Researcher: The target is an archaeal MIP18 family-like domain-containing protein: MNRLQKKLQRRLVKAMGNWQDPHMDKPLTDSTYVQAVNISEEGNVRIRYQPSRPHCPCCLIDARALRRHLSEIKGVVSLQLDIVDVPASERWSRLVND

The starting design is an antibody Fv: VH: QVQLVQSGAEVKKPGSSVKVSCKASGGTSIINVYSWVRQAPGQGLEWMGWIIVTLDRTNYAQKFQGRVIITADESSNTAYMELNSLKSEDTAVYYCAKDEFDEPTSPHSHSTLYLGIWGQGTMVTVSS VL: DIVLTQTPLSLPVSLGDQASISCRSSQSVVDSNGNYAFHWYLQKPGQSPKLLIYKVSNRASGVPDRFSGSGSGTDFTLKISRVEAEDLGVYFCSQVTLDSIITFGAGTKLELK

Modelled complex:
């Protein structure tokens, strides 16, 4: 990773570490929830994310808020929060990133 | 302002089915969740279930599992509740409600749902 | 399975009285941030229910400030500082689980003496 990617990674880890989910018994940065973070040289971010309660509409709203919060971090050009390992994950991803 | 308009009153025989419609008009949130709630005469409110329209995901109260089917048509902004194998105790007013959510404004908050917008109700009478 | 117990089930009042309605949950449902998904609805005679108070203490749009909600744990209260004629009807408490399962209390009928 170049210098900009390392800065973005530190900012993302800090922001995710400050995120509280009422259903989680582990920090958001645990591999159970955030499975991968990819940062391009330009600052395009792609995160693979499994919601804590995939059958609950509140988790969808919370995931949208999480994506919005992370996308506002200085240096992020774009942020995609890919919802994985849940029923209807493709539809989830569209609603979350819309 | 969002408004929910339900189909008209119905009279049904025991053993039959009923399907009530609920059409939304006006602006809606990006997440469309409808709940169905019934109220027997002189009684309280019973939540029957909800549907997340764009995910085609339902959840039913245990009491109604196996008898209720909640569906929606995204193109017409209409939700439906079908109740099968009707009995006299199913005589009630059936309400649709659109679930609303507080969208989190900080990383320390959590969304939850509440029934912010209600339809006018549909009386279903089951009599032999 | 959550059971909400409202007291009283019937509350006769005179206009201008203070009114207090209690709702007790069989179990506490609080998120890790300390929030409760606990709500109050009012059903006026001949009308659909309407949201009155959400998340314990927040008044819904158009609800006058004579209505207040409070509580924590398993015990929640709705208060009306001065009852007006338009306040008559049935008040329902509601609790929503973290899996978005909705439960109602049996209701409290606020009626004239």
């Amino acid at each position: 990773m170049n210098r900009l990617q390392k800065k973005l990674q530190r900012r993302l880890v800090k922001a995710m570490g400050n995120w509280q989910d009422p259903h989680m018994d582990k920090p958001l940065t645990d591999s159970t929830y955030v499975q991968a973070v990819n940062i391009s040289e330009e600052g395009n971010v792609r995160i693979r994310y499994q919601p804590s309660r995939p059958h609950c509409p509140c988790c969808l709203i919370d995931a949208r808020a999480l994506r919005r919060h992370l996308s506002e971090i200085k240096g992020v050009v774009s942020l995609q929060l890919d919802i994985v390992d849940v029923p209807a994950s493709e539809r989830w991803s569209r609603l979350v990133n819309d | 302002q969002v408004q929910l308009v339900q189909s008209g009153a119905e009279v049904k025989k025991p053993g039959s089915s009923v399907k009530v419609s609920c059409k939304a008009s006006g602006g809606t949130s990006i997440i469309n969740v409808y709940s169905w709630v019934r109220q027997a005469p002189g009684q309280g409110l019973e939540w029957m279930g909800w549907i997340i329209v764009t995910l085609d995901r339902t959840n039913y109260a245990q009491k109604f599992q196996g008898r209720v089917i909640i569906t929606a048509d995204e193109s017409s902004n209409t939700a439906y509740m079908e109740l099968n194998s009707l009995k006299s105790e199913d005589t009630a007013v059936y309400y649709c409600a659109k679930d609303e959510f507080d969208e989190p404004t900080s990383p320390h908050s959590h969304s939850t749902l509440y029934l912010g917008i209600w339809g006018q109700g549909t009386m279903v009478t089951v009599s032999s | 399975d959550i059971v909400l117990t409202q007291t009283p089930l019937s509350l006769p009042v005179s206009l201008g009285d203070q009114a207090s309605i209690s709702c007790r949950s069989s179990q506490s449902v609080v998120d890790s941030n300390g929030n409760y998904a606990f709500h109050w609805y009012l059903q006026k005679p001949g009308q659909s229910p309407k949201l009155l108070i959400y998340k314990v203490s927040n008044r819904a749009s158009g609800v006058p400030d004579r209505f207040s909600g409070s509580g924590s744990g398993t015990d929640f209260t709705l208060k009306i500082s001065r009852v007006e004629a338009e306040d008559l009807g049935v008040y329902f408490c509601s609790q929503v689980t973290l899996d978005s399962i909705i439960t109602f209390g049996a209701g409290t009928k606020l009626e004239l003496k």

How does it sit?

Modeller: With each chain numbered sequentially, heavy-chain Trp50, Ile52 and Phe101 gather around target Pro57. The long heavy-chain CDR3 reaches target Trp19, Ile61, Asp62 and Arg68, while heavy-chain Leu55 rests against target Arg91, Trp92 and Leu95. The light chain meets target Pro22, His23 and Arg53. All structures and binding changes here are computed, not measured. Each mutant is compared with the reference, the best design so far.

Researcher: What does heavy-chain V33P+H110Y do? Val33 grazes target Pro57, and His110 lies against target Pro22 and hydrogen-bonds to Asp62.

Modeller: This mutant is expected to be a much weaker binder. No reliable pose emerges, so the cause is uncertain. Proline may distort the backbone, or tyrosine may not fit.

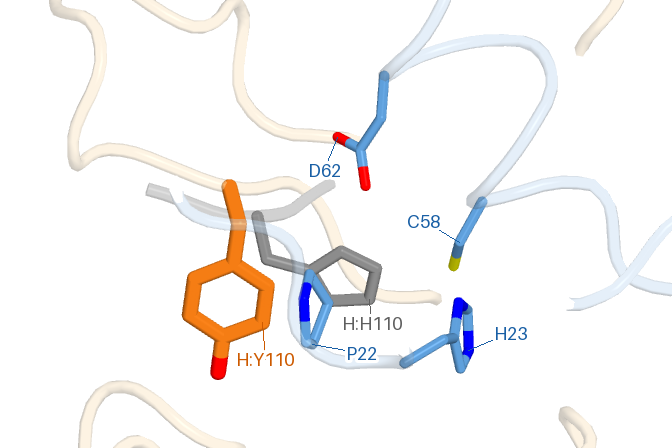
Heavy-chain H110Y near target Pro22 and Asp62, with the old side chain gray, the new one orange and target residues blue. Each close-up shows one of several predicted models, with close polar atoms joined by dashes; some don't hold up in repeat predictions, and the text doesn't count them.

Researcher: And heavy-chain S111V with light-chain L98S? Ser111 hydrogen-bonds to target Cys58 and Asp62, and Leu98's backbone to target His23.

Modeller: Predicted binding is about the same. Val111 loses those bonds but sits against target Cys58 and Ile61, while Ser98's backbone bonds to target His23 and Arg53. The gains may offset the losses.

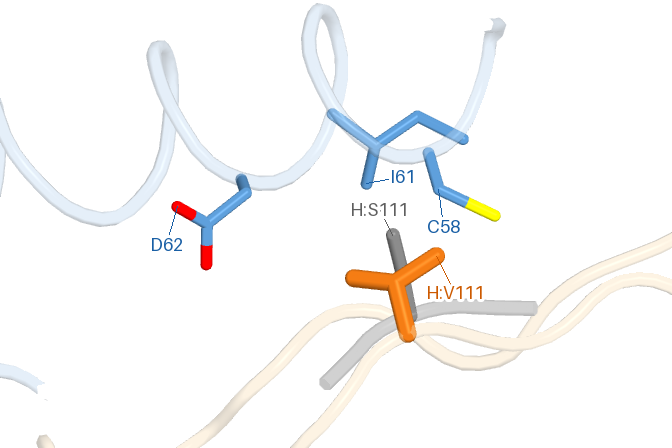
Heavy-chain S111V beside target Cys58, Ile61 and Asp62.

Researcher: Take heavy-chain T54D with light-chain S32A+D99V. Thr54 touches target Leu95 and bonds through its backbone to Arg91. Ser32 skims target Gln20 to Pro22, and Asp99 forms a salt bridge with target Arg53.

Modeller: Little change in binding is expected. Asp54 keeps threonine's contacts, Ala32 meets target Asp25, and Val99 gives up the salt bridge, which seems dispensable in this combination.

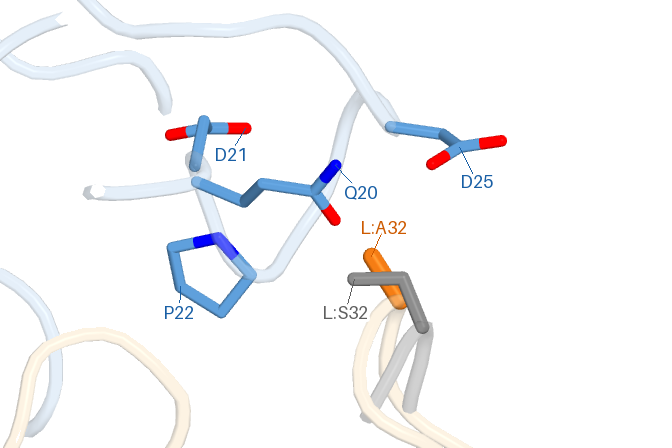
Light-chain S32A near target Gln20, Asp21, Pro22 and Asp25.

Researcher: What about heavy-chain I30K+T54E? Ile30 leans on target Arg64, and Thr54 on target Arg91 and Leu95.

Modeller: That is expected to be a stronger binder, and it becomes the reference. Lys30 forms a salt bridge with target Asp98, while Glu54 preserves the earlier contacts. The new charge pair is a plausible reason, though an acid near target Arg91 could also help.

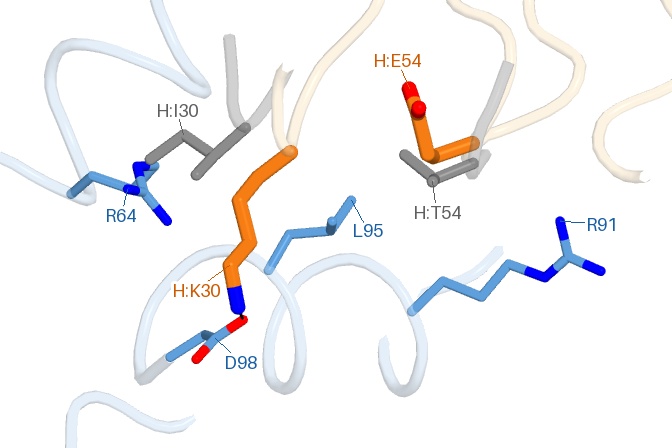
Heavy-chain I30K+T54E with target Arg64, Arg91, Leu95 and Asp98.

Researcher: How does heavy-chain I52R+F101A fare? Both original residues touch target Pro57, and Phe101 also covers Cys58 and Ile61.

Modeller: A far weaker binder is expected, with no dependable pose. Putting a charge against this nonpolar patch while removing an aromatic ring probably spoils the fit.

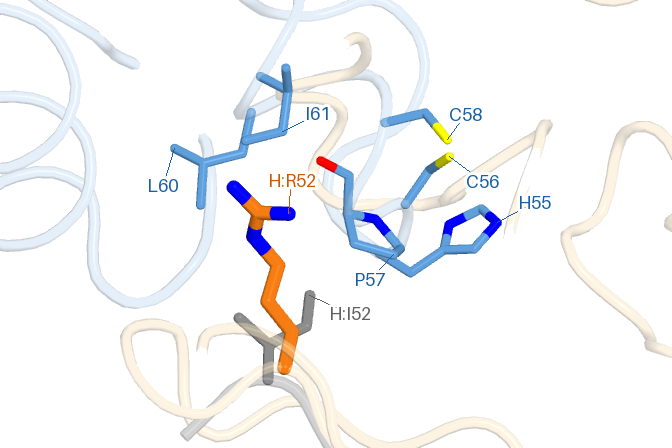
Heavy-chain I52R laid onto the reference pose, near target Pro57, Leu60 and Ile61.

Researcher: Consider heavy-chain I52H+E54W, replacing the isoleucine on target Pro57 and the glutamate by target Arg91 and Leu95.

Modeller: It too is expected to be a much weaker binder, and its placement is uncertain. Histidine may be too polar for the proline surface, or tryptophan too bulky for its site.

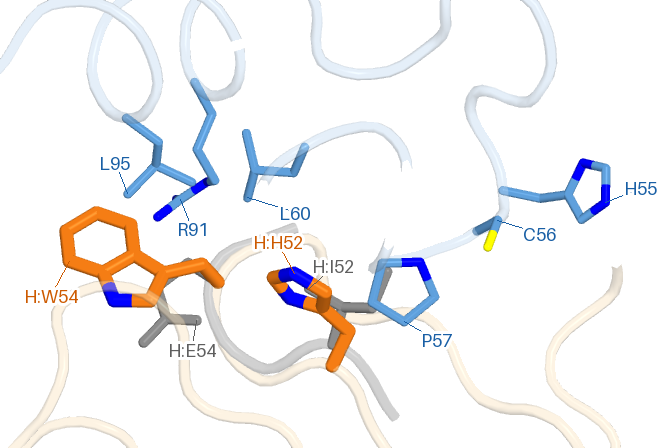
Heavy-chain I52H+E54W near target Pro57, Arg91 and Leu95.

Researcher: And heavy-chain K30I+I52L+E54S? Lys30 pairs with target Asp98, Ile52 touches target Pro57, and Glu54 meets target Arg91 and Leu95.

Modeller: The prediction is a weaker binder. Ile30 touches target Leu95 and Asp98, Leu52 reaches target Pro57 and Leu60, and Ser54 retains the backbone bond. Losing the salt bridge may be the cost, although the other mutations could contribute.

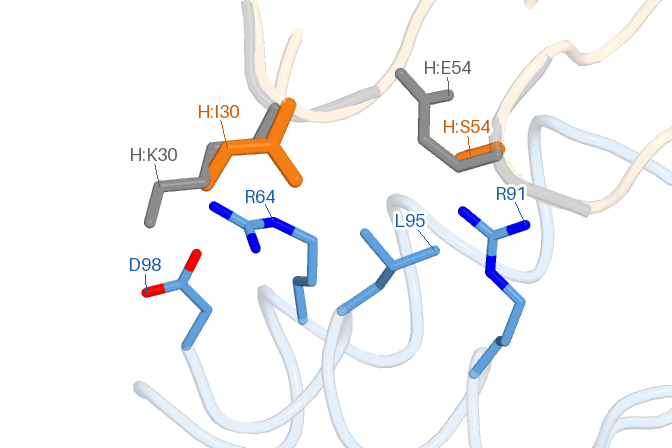
Heavy-chain K30I+E54S with target Arg64, Arg91, Leu95 and Asp98.

Researcher: What happens with heavy-chain V33Y+P107N? Val33 only brushes target Pro57. Pro107 rests on target Trp19 and His69 and shares a backbone hydrogen bond with Gln20.

Modeller: Expect a much weaker binder. Tyr33 bonds to target Pro57's backbone and touches Ile61, but Asn107 keeps only target Trp19. Heavy-chain Ser111 also lets go of target Asp62, and heavy-chain Lys30 approaches the like charge of target Arg64. Tyrosine's bulk or the loss of proline's rigidity may shift the loops.

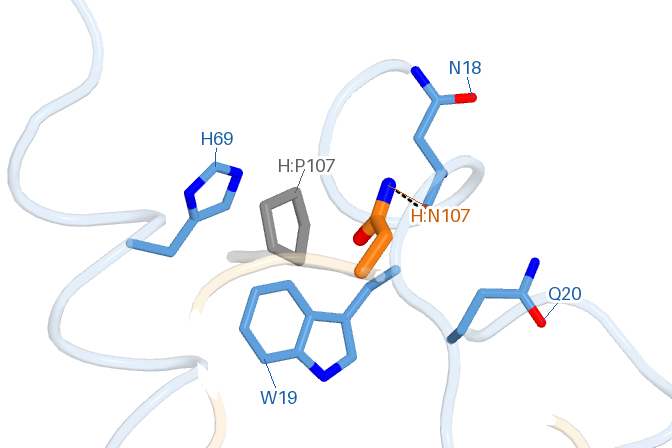
Heavy-chain P107N near target Trp19, Gln20 and His69.

Researcher: How about heavy-chain F101L with light-chain S100L? Phe101 spans target Pro57, Cys58 and Ile61, and Ser100 touches the same proline.

Modeller: This one is expected to be a weaker binder. Leu101 retains only target Ile61, while Leu100 contacts target Cys56 and Pro57. Leucine probably cannot replace the ring's broad coverage, though the light-chain mutation may share the blame.

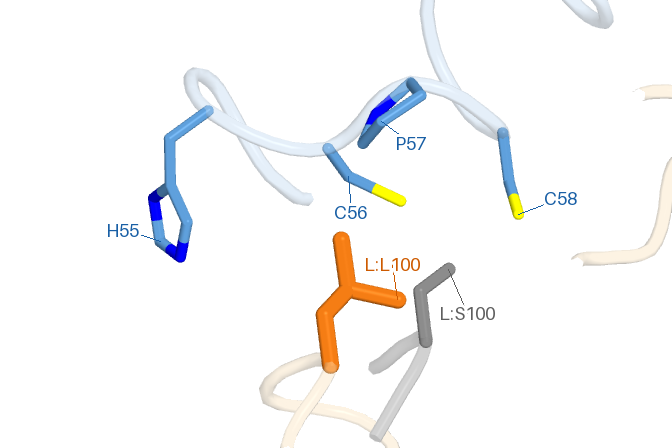
Light-chain S100L beside target Cys56 and Pro57.

Researcher: Take heavy-chain E54L+S111H with light-chain S32N. Glu54 contacts target Arg91 and Leu95, Ser111 bonds to target Cys58 and Asp62, and Ser32 touches target Pro22.

Modeller: A much weaker binder is predicted. Asn32 gains hydrogen bonds to the backbone of target Asp21 and Met24. However, Leu54 loses the target Arg91 bond, His111 keeps only target Ile61, and heavy-chain His110 releases target Asp62. Since valine was tolerated at heavy-chain 111, histidine's size may matter more than serine's lost bonds.

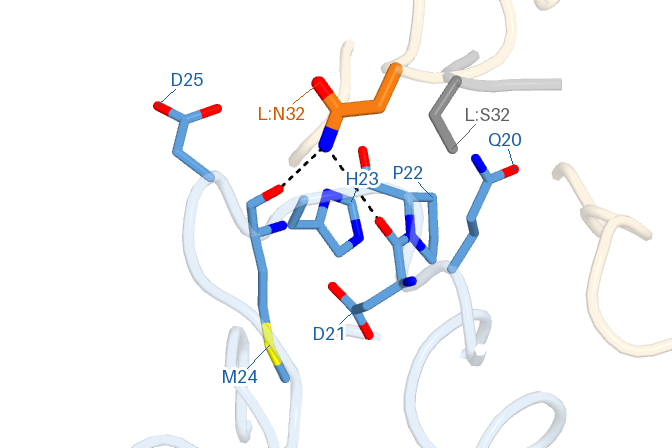
Light-chain S32N near target Asp21, Pro22 and Met24.

Researcher: And heavy-chain H108Q+S109T with light-chain S100A? His108 lies against target Gln20, Ser109 has no lasting contact, and Ser100 touches target Pro57.

Modeller: It is expected to be a comparable binder. Gln108 just grazes target Asn18, Thr109 stays clear, and Ala100 keeps the proline contact. These positions seem to accept modest changes.

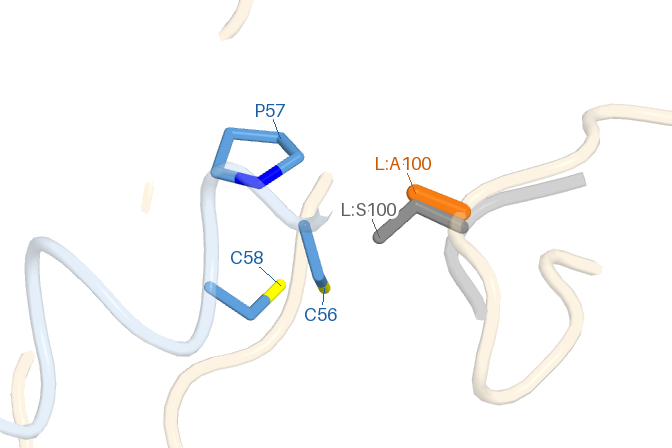
Light-chain S100A beside target Cys56, Pro57 and Cys58.

Researcher: What does heavy-chain R57T+T112I do? Arg57 rests on target His55, and Thr112 scarcely reaches target Cys58.

Modeller: The mutant is expected to be a stronger binder and takes over as the reference. Thr57 keeps the histidine contact, and Ile112 makes no persistent contact. Heavy-chain Val33 and Leu113 now meet target Pro57 and Cys58 respectively, while heavy-chain His110 loses its target Asp62 bond and light-chain Ser100 leaves target Pro57. The benefit may come indirectly, from resettled loops.

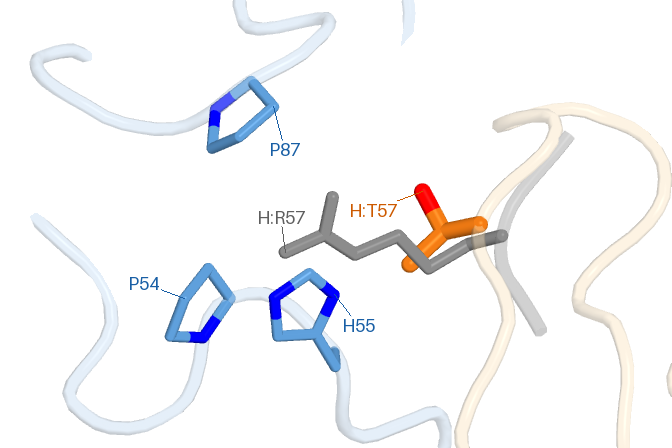
Heavy-chain R57T near target Pro54, His55 and Pro87.

Researcher: What about light-chain V30P+N33D? Neither original residue steadily touches the target.

Modeller: Binding is predicted to stay about level. The replacements also stay off the target, which probably explains it.

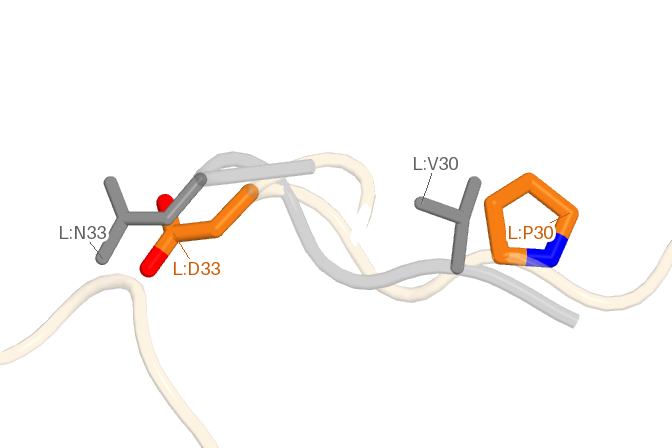
Light-chain V30P+N33D, with no target residue close enough to draw.

Researcher: And heavy-chain S106W+S111A? Ser106 brushes target Trp19, and Ser111 bonds to target Cys58 and Asp62.

Modeller: An equally strong binder is expected, roughly. Trp106 spreads over target Ala15, Trp19, Leu66 and His69, bonding to that histidine, but heavy-chain Pro107 loses target Trp19 and His69. Ala111 touches target Cys58 and Ile61 and keeps a backbone bond to Asp62. The tryptophan seems largely to take over a surface already covered.

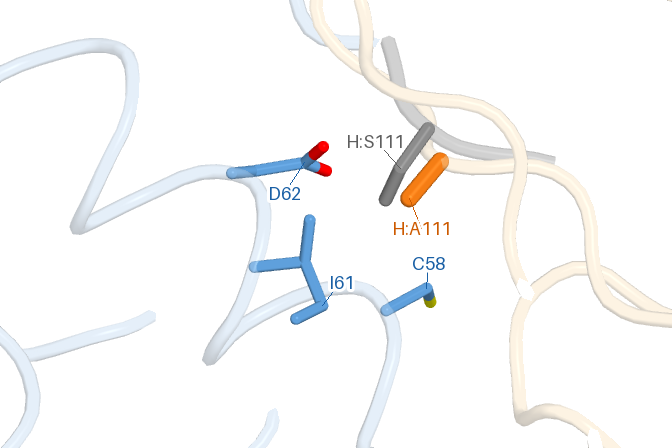
Heavy-chain S111A beside target Cys58, Ile61 and Asp62.

Researcher: How does heavy-chain S29F+D99A with light-chain N33D fare? None of these residues has a lasting target contact.

Modeller: It is expected to be a stronger binder, so it becomes the reference. The new side chains also stay off the target. Heavy-chain His108 trades its hydrogen bond to target Gln20 for bonds to Asn18, and heavy-chain Phe101 regains target Cys58. Contacts do not clearly explain the gain. N33D appeared in a neutral mutant, so the heavy-chain mutations may be responsible, perhaps by shaping the loops.

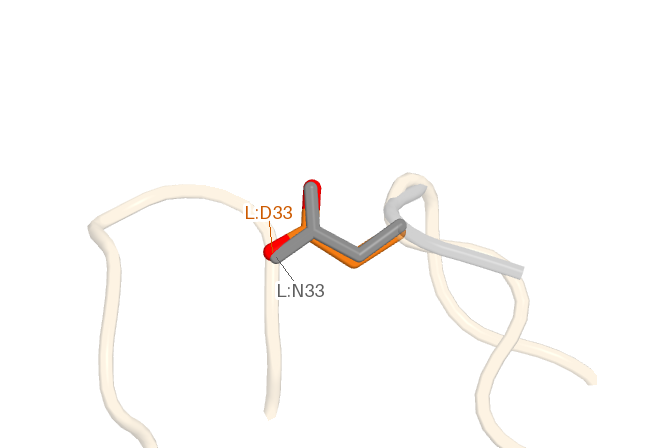
Light-chain N33D, with no target residue near enough to draw.

Researcher: Which design is best overall?

Modeller: That one, carrying heavy-chain S29F+I30K+T54E+R57T+D99A+T112I and light-chain N33D. It is expected to be a much stronger binder than the start, and its interface is modelled with confidence.

Its sequence is: VH: QVQLVQSGAEVKKPGSSVKVSCKASGGTFKINVYSWVRQAPGQGLEWMGWIIVELDTTNYAQKFQGRVIITADESSNTAYMELNSLKSEDTAVYYCAKAEFDEPTSPHSHSILYLGIWGQGTMVTVSS VL: DIVLTQTPLSLPVSLGDQASISCRSSQSVVDSDGNYAFHWYLQKPGQSPKLLIYKVSNRASGVPDRFSGSGSGTDFTLKISRVEAEDLGVYFCSQVTLDSIITFGAGTKLELK

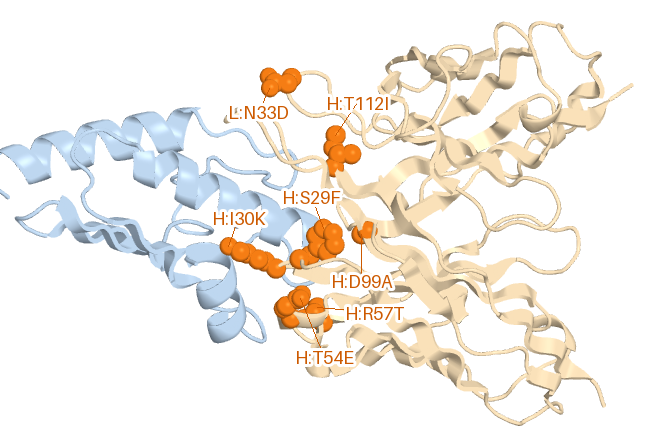
The final complex, with the target pale blue, the binder pale orange and side chains that differ from the start as orange spheres.

Researcher: What does this target want from a binder?

Modeller: The predictions favor nonpolar cover for target Pro57, Cys58, Leu60 and Ile61, supplied by heavy-chain Ile31, Val33, Trp50, Ile52 and Phe101, with heavy-chain Leu55 extending to target Trp92 and Leu95. Around that core they favor heavy-chain Lys30 against target Asp98, a polar residue such as glutamate at heavy-chain 54, and a small side chain at heavy-chain 111. The best design also keeps heavy-chain Glu103 paired with target Arg68 and heavy-chain Pro107 on target Trp19.

They argue against replacing heavy-chain Val33, Ile52 or Pro107, shrinking heavy-chain Phe101, or putting large hydrophobic residues at heavy-chain 54 or histidine at 111. Because mutations always came in combination, these preferences are inferences, and extra contacts alone do not ensure stronger predicted binding.